Student: How does a nanobody grip a surface that mixes greasy side chains, charges and exposed backbone? Our target is the large ribosomal subunit protein bL17 from Erythrobacter litoralis.

Target: MRHGISQRKLSRKSGHRKALFRNMSAALIKHEQIVTTLPKAKELRPYVEKLITLAKRGGLSNRRLAMGRLQDETQLKKLFDELADRYSDRDGGYTRIVKAGYRASDSAQLAVIELVDRDEDAKGQDSGPVMVDEDDFAEA

Starting nanobody: EVKLVESGGGLVQPGGSLRLSCAASGSTSNIFLMGWYRQTPGKQRDLVADIFTGGKPGYGDSVKGRFTISRDNTKNTVYLQMNSLKPEDTAVYYCYGPTTYGVEYWGQGTQVTVSS

Structure prediction before any mutation:
Amino acid sequence: MRHGISQRKLSRKSGHRKALFRNMSAALIKHEQIVTTLPKAKELRPYVEKLITLAKRGGLSNRRLAMGRLQDETQLKKLFDELADRYSDRDGGYTRIVKAGYRASDSAQLAVIELVDRDEDAKGQDSGPVMVDEDDFAEA
Amino acid sequence: EVKLVESGGGLVQPGGSLRLSCAASGSTSNIFLMGWYRQTPGKQRDLVADIFTGGKPGYGDSVKGRFTISRDNTKNTVYLQMNSLKPEDTAVYYCYGPTTYGVEYWGQGTQVTVSS
């Protein structure tokens, strides 16, 4: 039966995908630079830039919309208190993607996605860019 | 600028082991992973293994279970432990370190030969 089986599979895949981009968005807002596969970086870009747009508009209704997408109170606060002001004079283009090598496990093209004018100290101590766990996201 | 220096190559018999090292020096803060490619004459470089700054390893299919990659962040050094070596593993092994700004650094290569 097409309806039952297809709907269940799509619902699980959609739920894993939603969690994937929620987690990647929180990581990008927190660290301002992350590494992932190129397809995921390209897909993440509009998702995060929408969050920044909501924060720039401000107000309670936009904060509630952004919280629904992000589900991270700490990064929501950063989004509205810091990033909104940082990009107040910019109309879009809040992220940059740079191709950066290949992953051994599956030869996937890697990319860096970062905030334009990022806070270089947001990565924490003087380590390289934060790598989001690829296995969790690759399986989703 | 970054410099990658490999060591540990050599001649071994089939079934033997070798351990490769790659030390990174210079402005290494933008390198987000380090790893190894290998190349036989007349062929393209094959991605062997890599490890991210956070320590997550990855392997190509032909070396899974036989090779182990590890990282010492205090020395900016990556190691490739190669066990159960086969004649097919004979190649020049190159250390590799991509950066967040798109530049990719390569070592000079070290020869690994697996032969009776």

Tutor: It has to cover the greasy parts without leaving polar groups unpaired. Every structure and outcome here is computed, not measured. Numbering runs sequentially along each chain, not by an antibody scheme. Changed residues are always the binder's, and their partners the target's.

Student: Begin with S29→Q/I31→Q/T100→S. In CDR1, S29 grazes target S127 and G128, and I31 grazes G128. In CDR3, T100 rests on Q33, V112 and P129. What happens to complex formation?

Tutor: It is predicted to be strongly disfavoured, with no reliable pose. Serine lacks threonine's methyl group, which may matter against V112 and P129, though the glutamines could also be responsible.

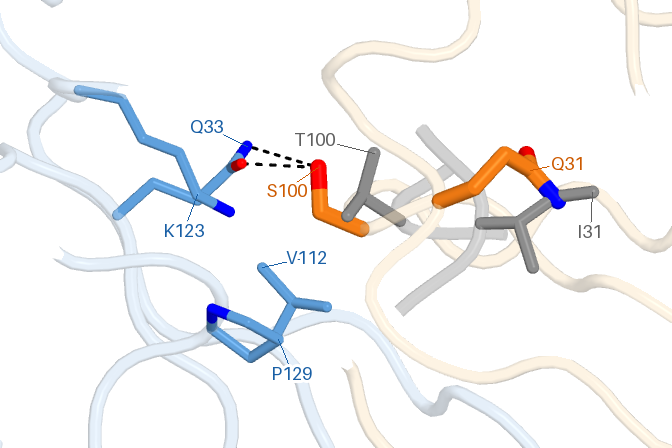
T100→S and I31→Q near target Q33, V112, K123 and P129, with old side chains gray, new ones orange and target residues blue. The close-ups each come from a single predicted structure, whose polar contacts are dashed; the text counts only contacts that most of the models share.

Student: G58→Q/P98→Q/T100→V changes that threonine, plus G58, which brushes target A104 and S105, and P98, which brushes A100 and G101. Does it cost binding?

Tutor: Yes, predicted binding falls steeply, and no placement is convincing. Valine keeps threonine's shape without its hydroxyl, while replacing glycine and proline may disturb the loops.

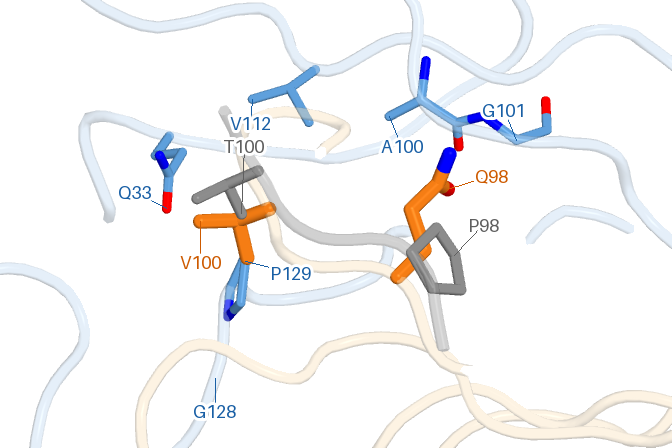
T100→V and P98→Q overlaid on the baseline pose, near target Q33, A100, V112 and P129.

Student: In F32→W/Y96→T/E104→T, the old F32 lies against target V35, A100 and P129. Y96 skims G101 and Y102, and E104 skims G101. True or false: it binds about like the baseline?

Tutor: False; it is modelled to bind far worse. W32 trades A100 for L110, and neither threonine holds a steady contact. Perhaps the short side chains leave that edge unsupported.

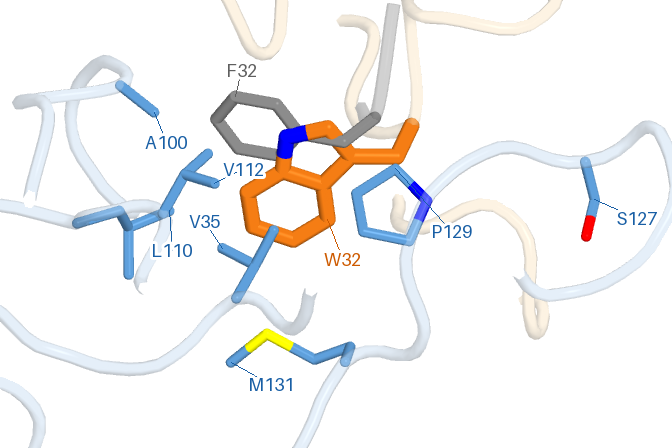
F32→W among target V35, A100, L110 and P129.

Student: What about G54→S/Y101→K/E104→Q? G54 in CDR2 has no steady partner, Y101 barely reaches target V98, and E104 skims G101.

Tutor: Complex formation is predicted to be favoured, so this becomes the baseline. S54 still has no partner, Q104 grazes A100 and G101, and K101 sits near target R118, where like charges should repel. These contacts don't explain the gain.

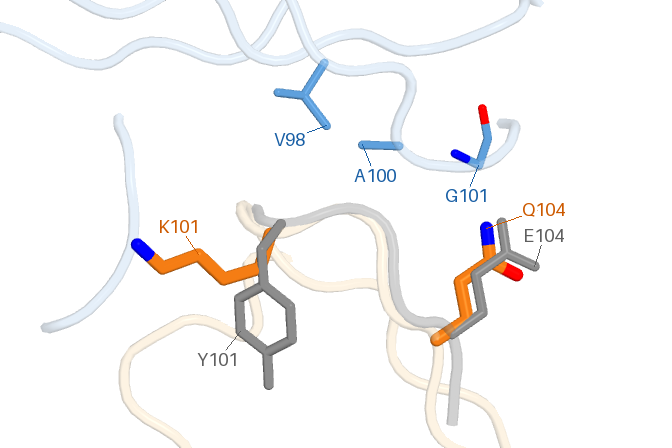
Y101→K and E104→Q near target V98, A100 and G101.

Student: Is there a price for S54→I/G58→S/Y59→N? S54 is unpaired, while G58 and Y59 lightly touch target A104 and S105.

Tutor: Yes, a large loss of predicted binding. The pose shifts, with I54 meeting P129 while S58 and N59 lose touch with the target. The new greasy contact may come at the expense of the fit around A104.

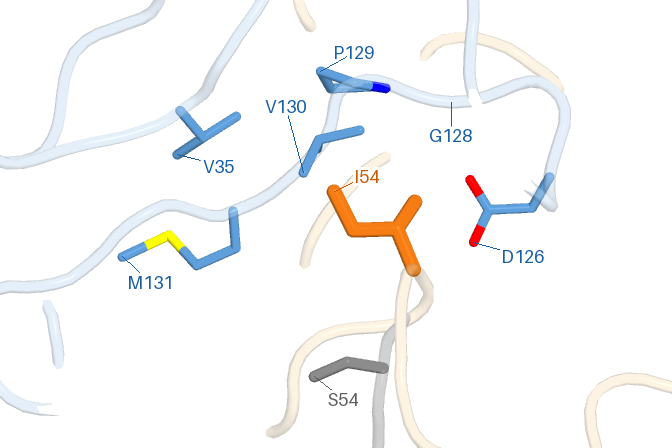
S54→I near target V35, P129 and M131, with the old binder laid onto the new pose.

Student: I claim S29→R/S54→Y/T99→Q matches the baseline. S29 skims target K123 and G128, S54 is unpaired, and T99 skims A100.

Tutor: False; computed binding is much weaker. R29 hydrogen-bonds to the E120 backbone, Y54 lies on M131 and F137, and Q99 still skims A100. Despite the added contacts, the variant loses, for no evident reason.

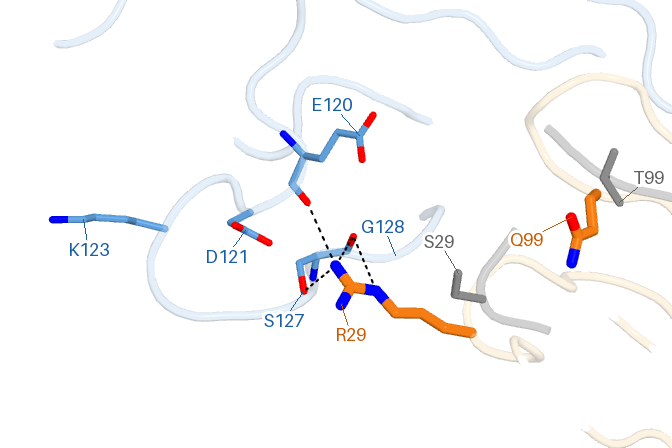
S29→R and T99→Q, with target E120, K123, S127 and G128.

Student: Predict D50→F/F52→I/G58→Y, all in CDR2. D50 sits against target R103 and A104 and hydrogen-bonds to the A104 backbone. F52 covers L110 and M131, and G58 brushes A104 and S105.

Tutor: The complex is predicted to be heavily disfavoured, with no dependable pose. Phenylalanine's side chain cannot make D50's hydrogen bond, and isoleucine lacks F52's flat face; either could matter.

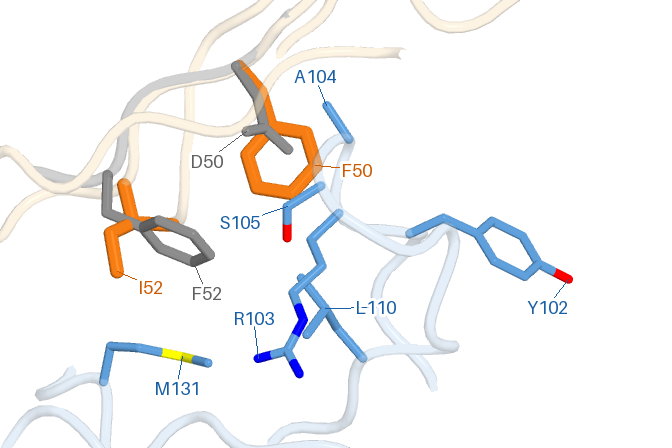
F52→I and D50→F overlaid on the baseline pose, near target R103, A104, L110 and M131.

Student: Does F32→I/Y59→E/T100→N cost anything? F32 now contacts target V35, A100, L110 and P129. Y59 grazes A104 and S105, and T100 rests on Q33, V112 and P129.

Tutor: Yes, expected binding drops sharply. I32 loses only L110, E59 keeps its light contacts, and N100 keeps its partners while adding a hydrogen bond to Q33. Binder T53 also gains target S127. The cause is unclear, though burying a more polar group at 100 might be costly.

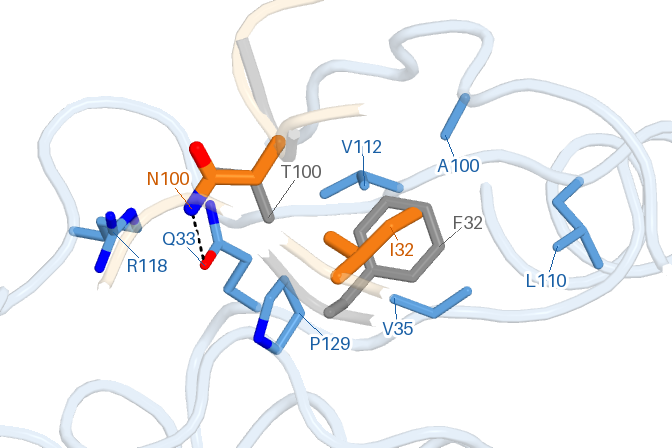
T100→N and F32→I among target Q33, V35, V112 and P129.

Student: F52→L/K56→N/T100→L replaces the ring on target L110 and M131, a lysine salt-bridged to D135, and the threonine on Q33, V112 and P129. About equal to the baseline?

Tutor: No, it is predicted to bind much worse and finds no trustworthy pose. Neutral asparagine cannot form a salt bridge, and the leucines may fit poorly.

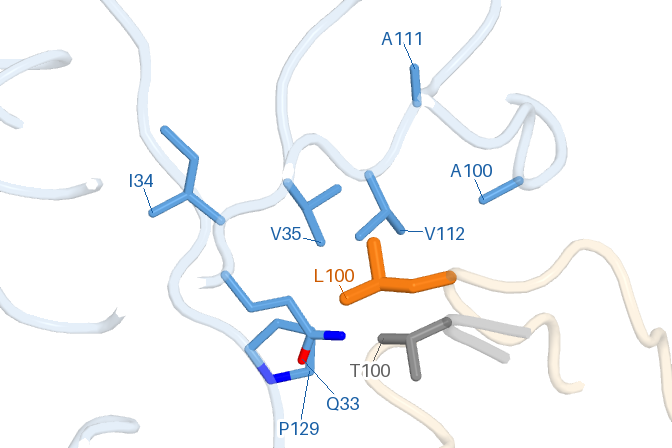
T100→L overlaid on the baseline pose, near target Q33, V112 and P129.

Student: How does D50→E/F52→L/Y96→E affect the complex? D50 bonds to the target's A104 backbone, F52 covers L110 and M131, and Y96 now hydrogen-bonds to the Y102 backbone.

Tutor: Formation is strongly disfavoured in the prediction, leaving no credible placement. Glutamate keeps D50's charge but may overreach, and the rings at 52 and 96 go too.

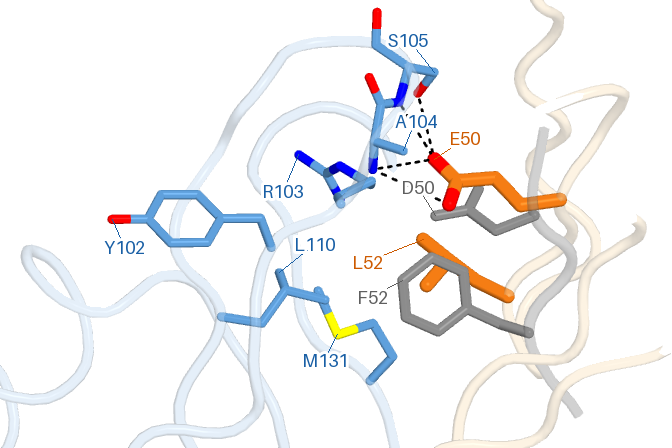
D50→E and F52→L near target R103, A104, L110 and M131.

Student: Do we lose binding with S29→I/F32→V/Y59→L? S29 skims target K123 and G128, F32 contacts V35, A100, L110 and P129, and Y59 grazes A104 and S105.

Tutor: No, it gains predicted binding and becomes the baseline, keeping the earlier three changes. I29 settles against D126, V32 keeps only V35, and L59 still grazes A104 and S105. Binder P98 now presses on target A100. Smaller valine may let CDR3 sit closer, but no change is tested alone.

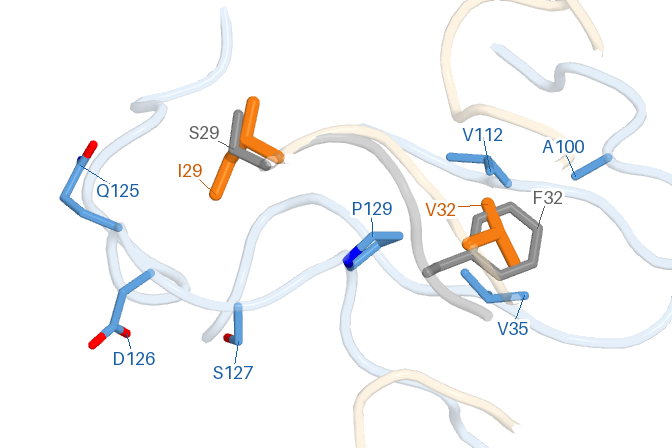
F32→V and S29→I near target V35, A100, D126 and P129.

Student: True or false: I29→S/F52→Y/K101→G binds about equally? I29 leans on target D126, F52 on R103, L110 and M131, and K101 is near R118.

Tutor: False; modelled binding is far poorer, with no secure pose, even with that likely repulsion removed. Tyrosine's hydroxyl may suit the greasy patch badly, or glycine may loosen CDR3.

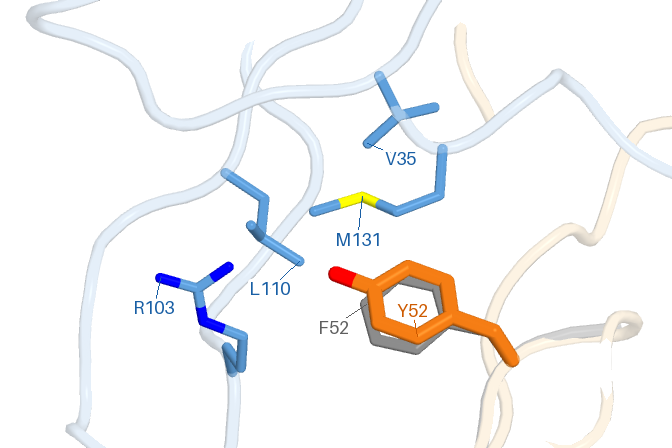
F52→Y overlaid on the baseline pose, near target R103, L110 and M131.

Student: What do you expect from D50→T/G58→T/L59→Y? D50 holds target R103 and A104, while G58 and L59 brush A104 and S105.

Tutor: A much less favourable complex is predicted, with no reliable placement. Tyrosine at 59 was tolerated earlier, so I suspect the threonines, which remove a charge at 50 and add bulk at 58.

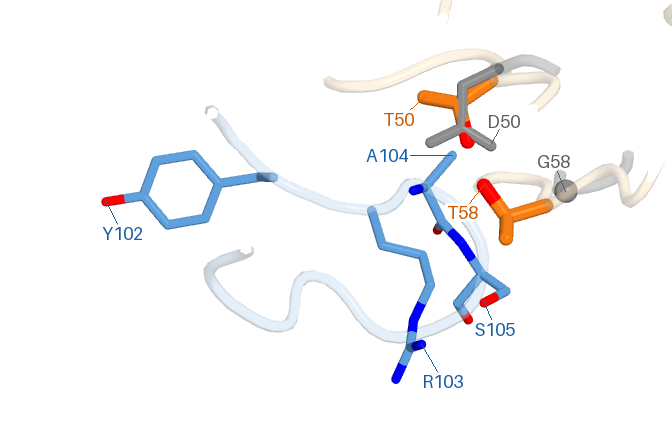
D50→T and G58→T overlaid on the baseline pose, near target R103, A104 and S105.

Student: Would I29→N/D50→G/P98→F cost us? I29 meets target D126, D50 meets R103 and A104, and P98 meets A100.

Tutor: Yes, predicted binding suffers greatly, and no pose is convincing. Glycine leaves no side chain to bond with A104, and phenylalanine may crowd A100.

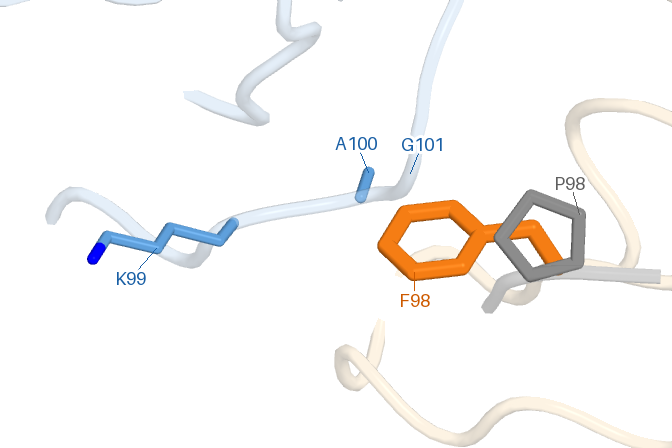
P98→F overlaid on the baseline pose, near target K99, A100 and G101.

Student: My claim is that F52→G/T100→I/Q104→L ties with the baseline. F52 covers target R103, L110 and M131, T100 rests on Q33, V112 and P129, and Q104 skims G101.

Tutor: False; it is expected to bind far worse and has no dependable pose. Removing the ring probably leaves a gap, and isoleucine may be too large at 100.

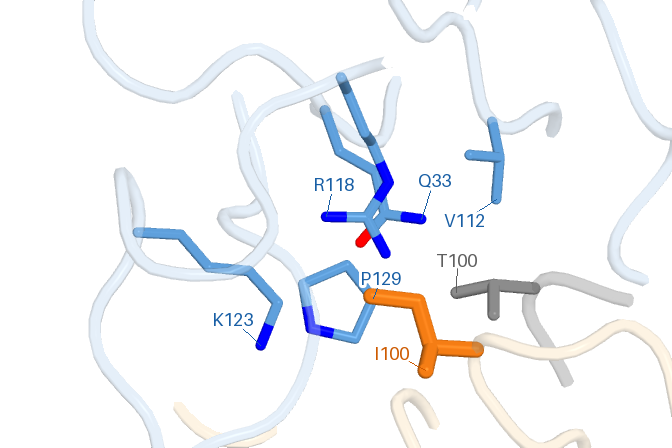
T100→I overlaid on the baseline pose, near target Q33, V112 and P129.

Student: Which design comes out best overall?

Tutor: The one carrying S29→I/F32→V/G54→S/Y59→L/Y101→K/E104→Q. It is predicted to bind better than the start, with moderate confidence in its interface.

Final nanobody: EVKLVESGGGLVQPGGSLRLSCAASGSTINIVLMGWYRQTPGKQRDLVADIFTSGKPGLGDSVKGRFTISRDNTKNTVYLQMNSLKPEDTAVYYCYGPTTKGVQYWGQGTQVTVSS

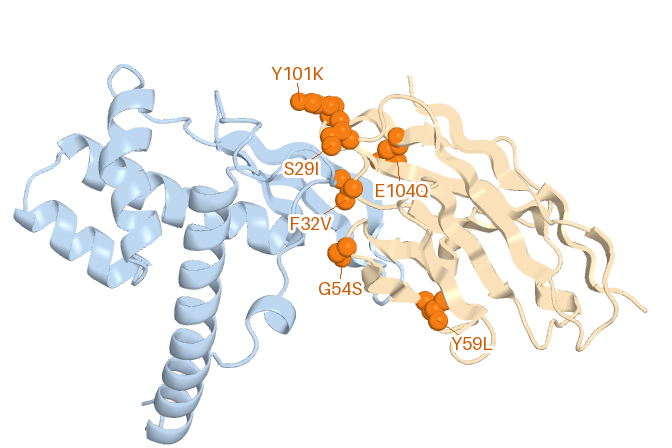
The whole final complex, with the target pale blue, the binder pale orange and side chains that differ from the start as orange spheres.

Student: So what does this target want?

Tutor: The predictions favour a short acid, binder D50, against target R103 and the A104 backbone, and a plain aromatic ring, F52, over R103, L110 and M131. They favour small, branched T100 among Q33, V112 and P129, and positive K56 facing D135. Framework L47 supports these against target Y102, R103 and A104, while compact nonpolar I29, V32 and P98 meet D126, V35 and A100 respectively.

Avoid replacing binder D50, F52, G58 or T100: every variant doing so fares far worse in the predictions, although always alongside other changes. Be wary, too, of bulk at 54, where added contacts come with weaker predicted binding.